Editing a nanobody against a DUF1566 domain-containing protein from Burkholderiaceae

Target sequence: MQQIQIPPLAEGEVYLHGRVSKTGDVEHTVLVAVNDERLPRELQREWAKSVGGVLFNRFDALVIYNEHRALVKPEWYWTDDDVEWDSGYAWCQGFGTGGQTCGGKDLELRAVAVRRLSI

Starting nanobody: QVQLVESGGGLVQPGGSLRLSCAASGFTFSRSQMNWVRQPPGKGLEWVSDINSTGSTTTYADSVEGRFTIIRDNDKKMVYLQMTSLKTEDTAVYYCARGLTSYYGGSRDYYLQYEGQGTQVTVSS

Modelled complex:
Amino acid sequence: MQQIQIPPLAEGEVYLHGRVSKTGDVEHTVLVAVNDERLPRELQREWAKSVGGVLFNRFDALVIYNEHRALVKPEWYWTDDDVEWDSGYAWCQGFGTGGQTCGGKDLELRAVAVRRLSI
Amino acid sequence: QVQLVESGGGLVQPGGSLRLSCAASGFTFSRSQMNWVRQPPGKGLEWVSDINSTGSTTTYADSVEGRFTIIRDNDKKMVYLQMTSLKTEDTAVYYCARGLTSYYGGSRDYYLQYEGQGTQVTVSS
């Protein structure tokens, strides 16, 4: 029987999920911070790095929407997912209804930083 | 700095027509969804219409569908609202806004940034 071990968390961190990656490794994702300041997408990436993480992706955002909604506001958040056909767009998560859509990267939205651990 | 400047409002009789304009600057207009919202007297903001960044997809509130047309010109960085068959219920201050709109789970969800003073439309006999 195989068990997934939750890694040790620092104060204020919240465990989100463990996923089997494309290479077969188990990757754990932990929420490290929320930025309520609205910024363009690339500035949110810089903020996420400054707090020891990266922006969350669309899968992380859906886990938060379904299991951790108290950690966010019912507003729009930048993700780390680029739009493949136009690098000026990125995916956004709305926590009002749970919808996802693309936005031009200079739009000013909130953000969530996560960190990922392979154990 | 983001700027949105609305114009073209005025006094018009019921059944009349009017075209609103919105001049945009300070952001990448060609990658932005644009919206019209309005504030009727004594009421909150009401979403009217949106248009995607290329102009290929437009949506409208039920109350204006068939009467209003949203148009954009990416070369001039302009958004327009062509209004026809105007009703007294269309009386409001009209604002243009950039942002996001999604329709999910039977609900429309918005993020709208508007910076302008709006333009007054008054429909009365």

The site spans strands and loops of the target. It offers the nonpolar side chains of Trp76, Leu107 and Leu109, a glycine-rich stretch around Thr97, the ring of Tyr89, and the acidic Asp86, Asp106 and Glu108. Numbering is sequential along each chain, with no antibody scheme. All structures and changes in binding here come from computation, and none has been measured.

1. Binder Leu100 to Thr is predicted to be severely damaging. The leucine nestles among target Trp76, Cys92, Thr101, Leu107 and Leu109, whereas the variant cannot be placed reliably. Threonine is probably too small and polar for this largely hydrophobic patch.

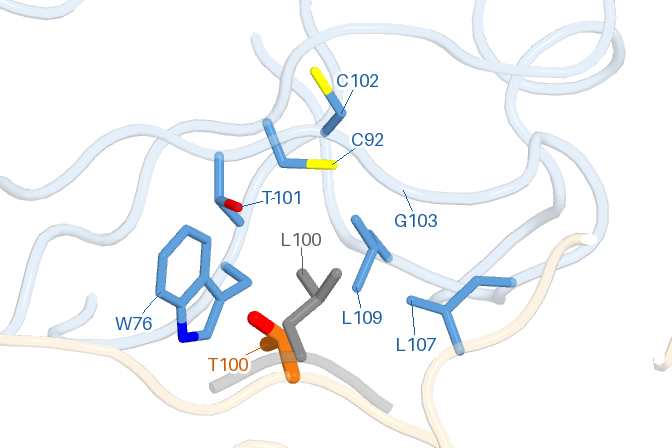
Binder Leu100 to Thr near target Trp76, Leu107 and Leu109, with the old side chain gray, the new one orange and target residues blue. Here and below, any dashes link polar atoms that lie close in one sampled model; a bond that most other predictions lack is treated as absent in the text.

2. With binder Gln113 to Tyr, the nanobody is expected to be a much weaker binder. Glutamine only grazes target Leu107 and Glu108, so its contacts do little to explain why the modelled complex becomes uncertain. A bulky ring may fit poorly there.

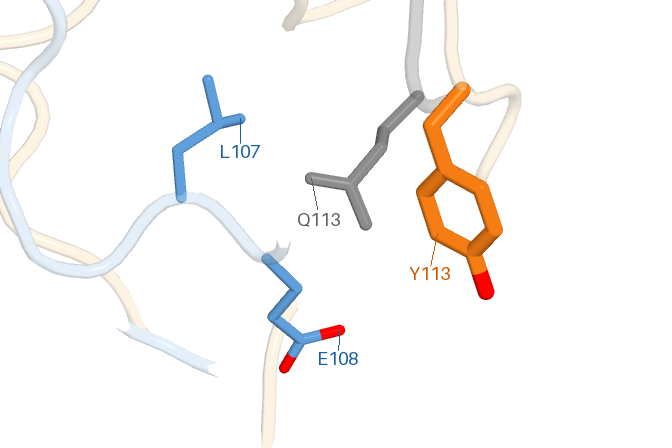
Binder Gln113 to Tyr beside target Leu107 and Glu108.

3. Binder Leu100 to Pro is predicted to be very damaging, and no dependable binding mode emerges. Proline likely cannot match leucine's reach toward target Trp76, Leu107 and Leu109, and it also constrains the loop backbone.

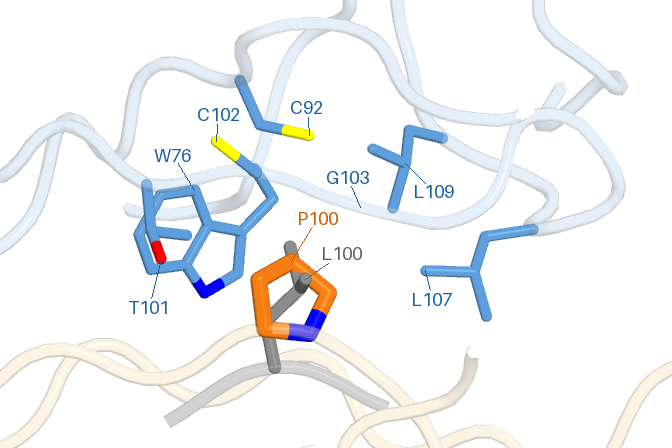
Binder Leu100 to Pro among target Trp76, Cys92, Leu107 and Leu109.

4. Changing binder Asp109 to Ile is expected to give a far weaker binder. Aspartate lies against target Trp76 and Thr97, hydrogen bonding to both the backbone and side chain of the threonine. An isoleucine side chain can make neither bond, which may be why the variant has no clear placement.

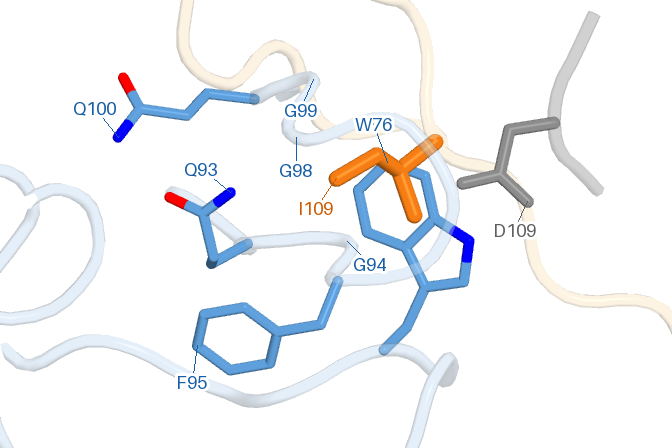
Binder Asp109 to Ile near target Trp76, Gly94 and Phe95.

5. For binder Asp109 to Leu, the prediction is heavy damage, with the docking again unresolved. A second hydrocarbon shape does no better, suggesting that the polar bonds to target Thr97 are what is missed.

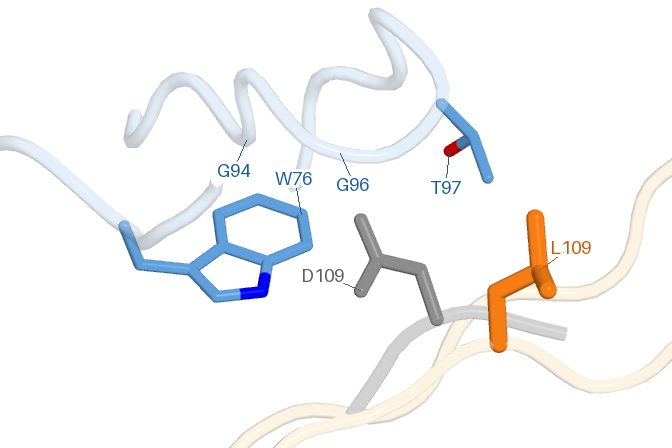
Binder Asp109 to Leu with target Trp76, Gly96 and Thr97.

6. This trial combines binder Arg31 to Lys, Tyr110 to Ile, Tyr111 to Gln and Gln113 to Lys, and is predicted to be highly damaging. Beforehand, binder Arg31 forms a salt bridge with target Asp86, while binder Tyr111 contacts target Arg38, Trp76, Leu107 and Leu109 and bonds to the Glu108 backbone. Losing that ring is a plausible cause, but the edits are not separated and the new contacts are uncertain.

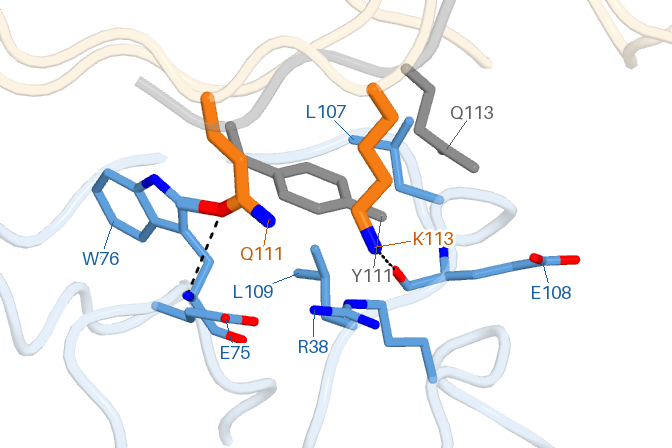
Binder Tyr111 to Gln and Gln113 to Lys near target Arg38, Trp76 and Glu108.

7. Together, binder Arg98 to Ile, Ser102 to Met, Tyr104 to Ser and Asp109 to Asn are expected to make a much weaker binder. The set removes the arginine's salt bridge to target Asp106 and alters the side chains facing target Trp76 and Thr97. No trustworthy complex results, and no single edit can be blamed.

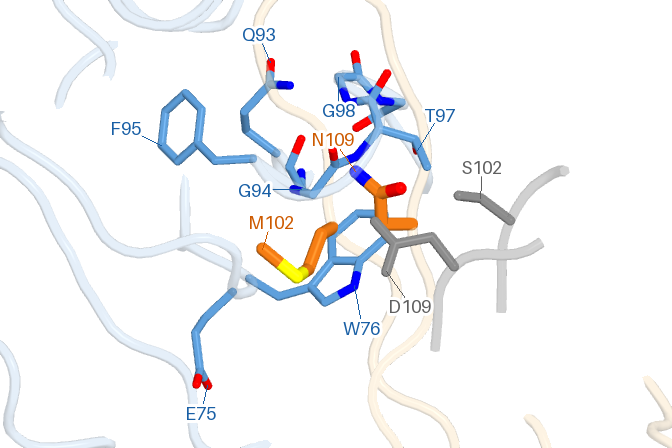
Binder Ser102 to Met and Asp109 to Asn near target Trp76 and Thr97.

8. Binder Tyr104 to Ser alone is predicted to be tolerated, with little change. Tyrosine rests along target Thr97, Gly98 and Gly99, while serine just brushes Thr97. The ring therefore seems dispensable, which points toward the other edits, or their combination, in trial 7. The starting design remains the current lead.

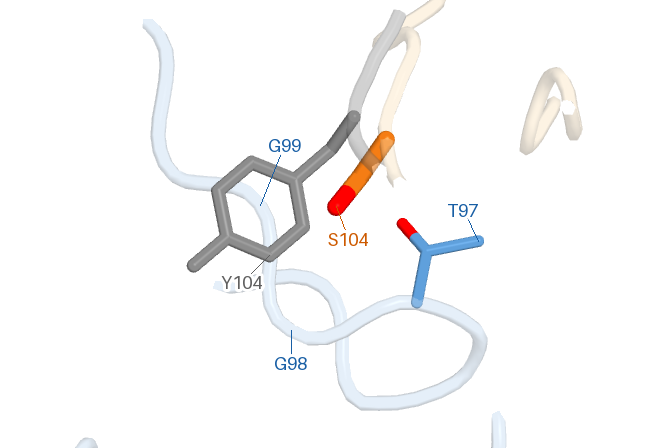
Binder Tyr104 to Ser alongside target Thr97, Gly98 and Gly99.

9. Binder Phe27 to Lys, Arg31 to Trp, Arg98 to Leu and Leu100 to Trp are jointly predicted to be very damaging. The arginines that pair with target Asp86 and Asp106 both go, and a much larger side chain replaces the leucine beside target Trp76. Either change could contribute, but the modelled arrangement is too uncertain to say.

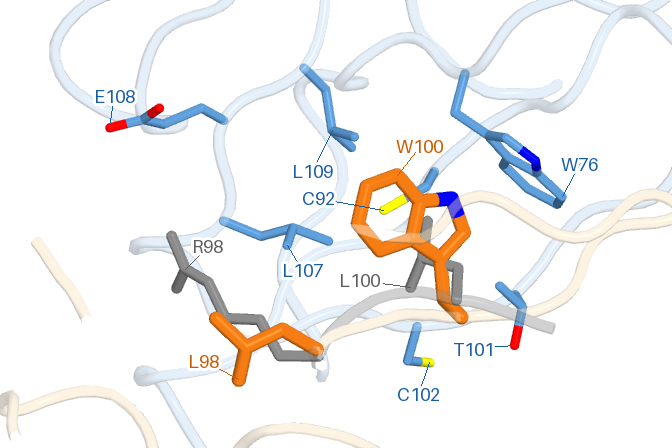
Binder Leu100 to Trp and Arg98 to Leu near target Trp76, Leu107 and Leu109.

10. With binder Ser102 to Phe, the design is expected to be a stronger binder. Serine contacts target Trp76, and phenylalanine keeps that contact while reaching target Gly99. The ring probably buries more surface, since glycine leaves its backbone accessible. Binder Gln113 also gains a hydrogen bond to target Glu108. This variant becomes the current lead.

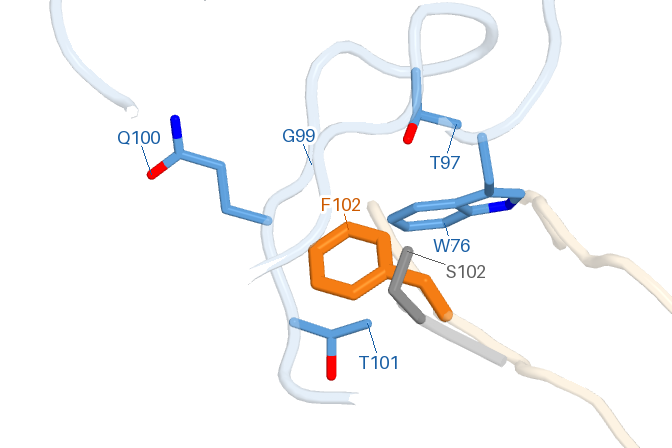
Binder Ser102 to Phe with target Trp76, Gly99 and Thr101.

11. Binder Ser107 to Leu is predicted to do major damage to the current lead. The serine has no persistent contact with the target and the variant has no reliable placement, so contacts do not explain this result.

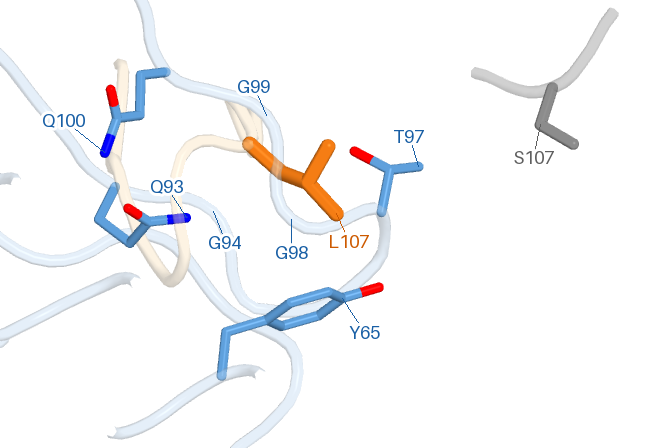
Binder Ser107 to Leu near target Thr97, Gly98 and Gly99.

12. A variant with binder Phe27 to Arg, Arg31 to Thr, Ser53 to Thr and Asp109 to Glu is expected to be a far weaker binder. It gives up the salt bridge to target Asp86 and changes the residues that hydrogen bond to target Tyr89 and Thr97. Glutamate keeps the charge but may be too long, though the combined edits and an unsettled complex leave that open.

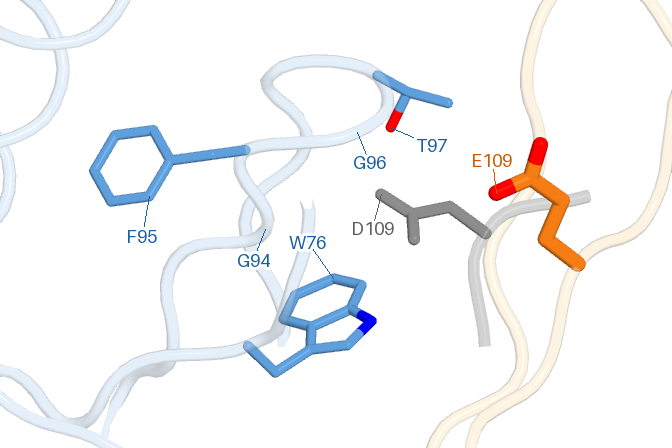
Binder Asp109 to Glu beside target Trp76, Gly96 and Thr97.

13. Binder Arg31 to Tyr, Tyr104 to Leu, Ser107 to Leu and Leu112 to Phe are jointly predicted to be advantageous. Binder Tyr31 replaces the salt bridge to target Asp86 with a hydrogen bond and lies against target Asp86, Gly88 and Tyr89. The other new side chains make no lasting target contact. Elsewhere, binder Gln113 adds a bond to the target Glu108 backbone, and binder Arg98 loses contact with target Leu107. Credit cannot be assigned, and all four edits enter the current lead. They include the edit from trial 11, whose effect apparently depends on its context.

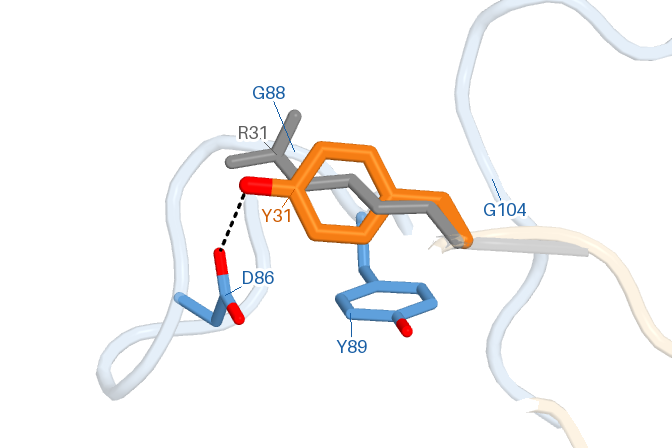
Binder Arg31 to Tyr with target Asp86, Gly88 and Tyr89.

14. Changing binder Leu100 to Ile is expected to give a stronger binder. Isoleucine keeps contact with target Trp76, Leu107 and Leu109 but leaves Cys92. Binder Phe102 now reaches target Thr101, binder Leu104 meets target Thr97, and binder Asp109 bonds to the target Gly96 backbone, while binder Tyr111 loses target Trp76. The different branching may let the loop settle better while keeping the patch nonpolar. The edit joins the current lead.

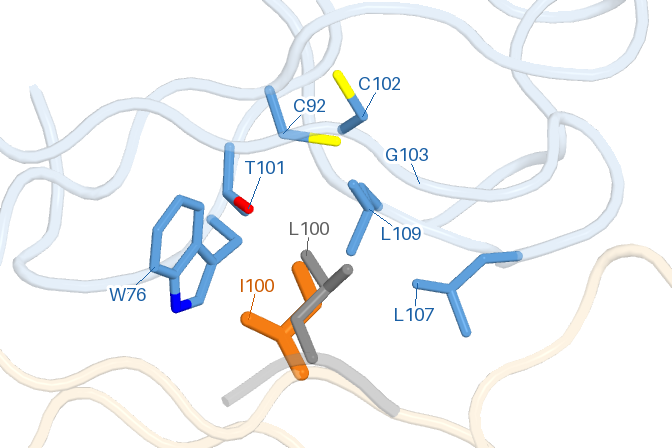
Binder Leu100 to Ile among target Trp76, Cys92, Leu107 and Leu109.

15. Binder Gln113 to Ile is predicted to be severely damaging. By now the glutamine sits against target Leu107 and Glu108 and hydrogen bonds to the latter's backbone and side chain. Isoleucine lacks the amide, a likely reason the complex is no longer well defined.

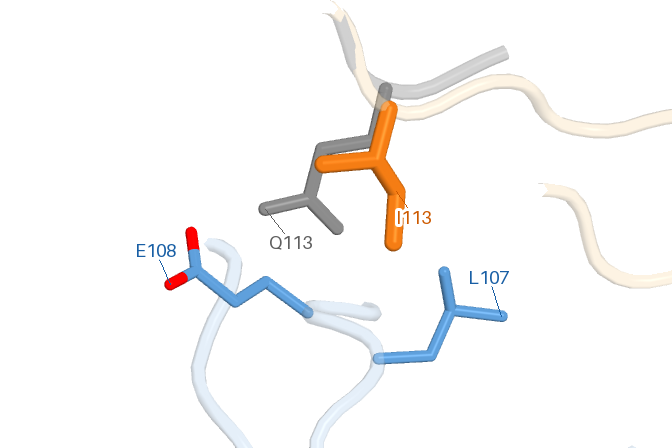
Binder Gln113 to Ile beside target Leu107 and Glu108.

16. With binder Ile100 to Asp, a much weaker binder is expected, and no convincing fit is found. Burying a carboxylate where isoleucine meets target Trp76, Leu107 and Leu109 would presumably strip away its water without offering a charged partner.

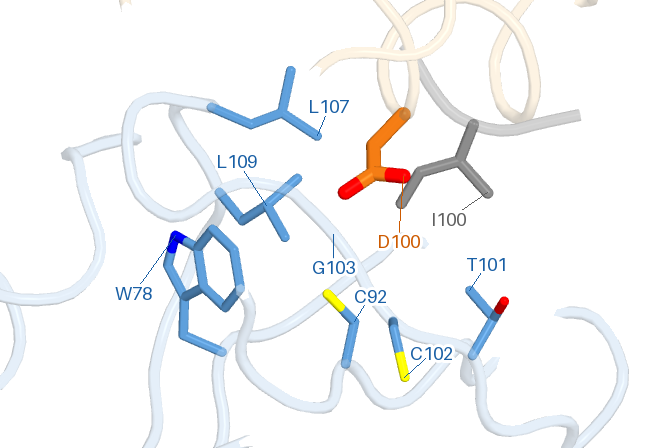
Binder Ile100 to Asp near target Cys92, Leu107 and Leu109.

17. Combining binder Phe27 to Leu, Leu107 to Ile, Tyr110 to Asn and Tyr111 to His is predicted to be highly damaging. Binder Phe27 touches target Asp106, and binder Tyr111 rests on target Arg38, Leu107 and Leu109, while the other two make only glancing contact. The smaller histidine may cover that surface poorly, but the edit is not isolated and the new geometry is unclear.

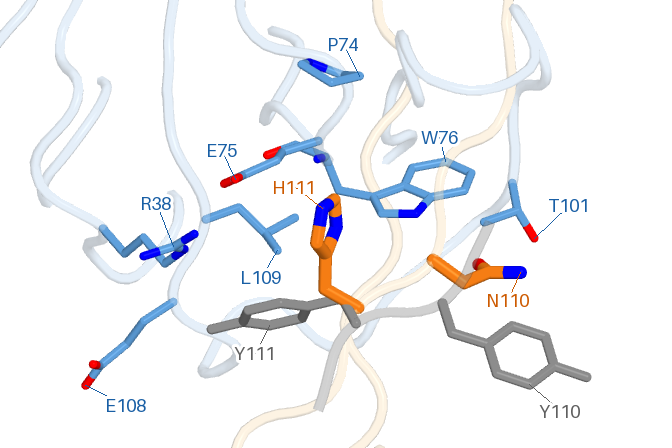
Binder Tyr111 to His and Tyr110 to Asn near target Arg38, Trp76 and Leu109.

18. Binder Gly99 to Ser is expected to yield a far weaker binder, whose position on the target is uncertain. The glycine's faint contact with target Leu107 does not explain this. The loop may need glycine's flexibility or small size next to binder Ile100.

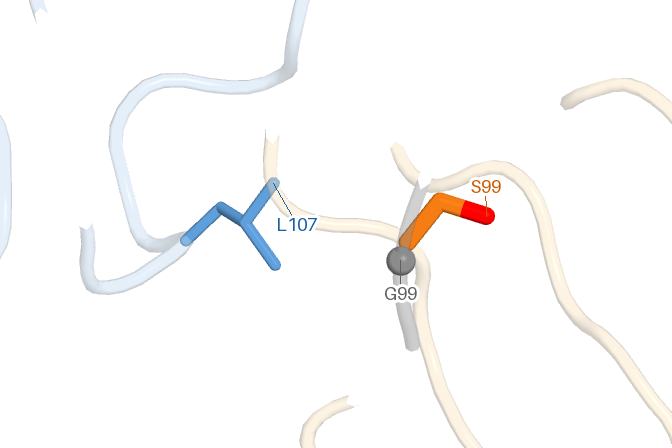
Binder Gly99 to Ser beside target Leu107.

The best design overall comes from trial 14 and is expected to be a much stronger binder than the start, with a confidently modelled interface. It carries Arg31 to Tyr, Leu100 to Ile, Ser102 to Phe, Tyr104 to Leu, Ser107 to Leu and Leu112 to Phe.

Final nanobody: QVQLVESGGGLVQPGGSLRLSCAASGFTFSYSQMNWVRQPPGKGLEWVSDINSTGSTTTYADSVEGRFTIIRDNDKKMVYLQMTSLKTEDTAVYYCARGITFYLGGLRDYYFQYEGQGTQVTVSS

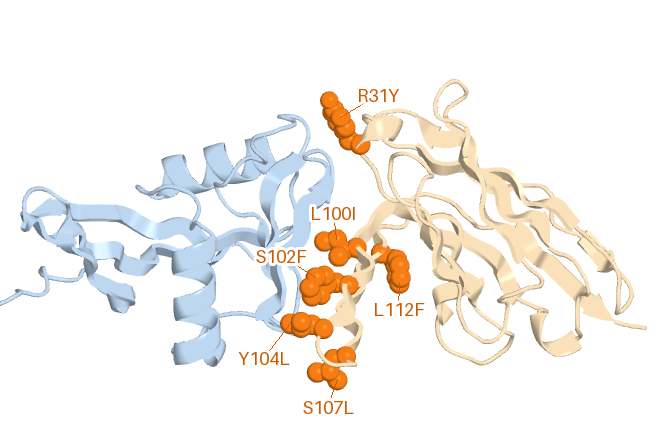
The whole final complex, with the target pale blue, the binder pale orange and side chains that differ from the start as orange spheres.

For this target, the predictions favor a hydrophobic center surrounded by hydrogen bonds. In the center, binder Ile100 meets target Trp76, Leu107 and Leu109, and the aromatic binder Phe102 covers target Trp76, Gly99 and Thr101. Around them, they favor the short, polar binder Asp109 for target Trp76, Gly96 and Thr97, and the amide of binder Gln113 for target Glu108.

Other modelled contacts look worth keeping, although no single edit tests them. Binder Tyr111 lies against target Arg38, Leu107 and Leu109, binder Tyr31 and Ser53 bond to target Asp86 and Tyr89 respectively, and binder Phe27, Thr28 and Arg98 gather around target Asp106.

On the binder, the predictions argue against threonine, aspartate or proline at 100, aliphatic side chains at 109, tyrosine or isoleucine at 113, and serine in place of Gly99. Position 104 appears more forgiving, whereas leucine at 107 is accepted only alongside other edits.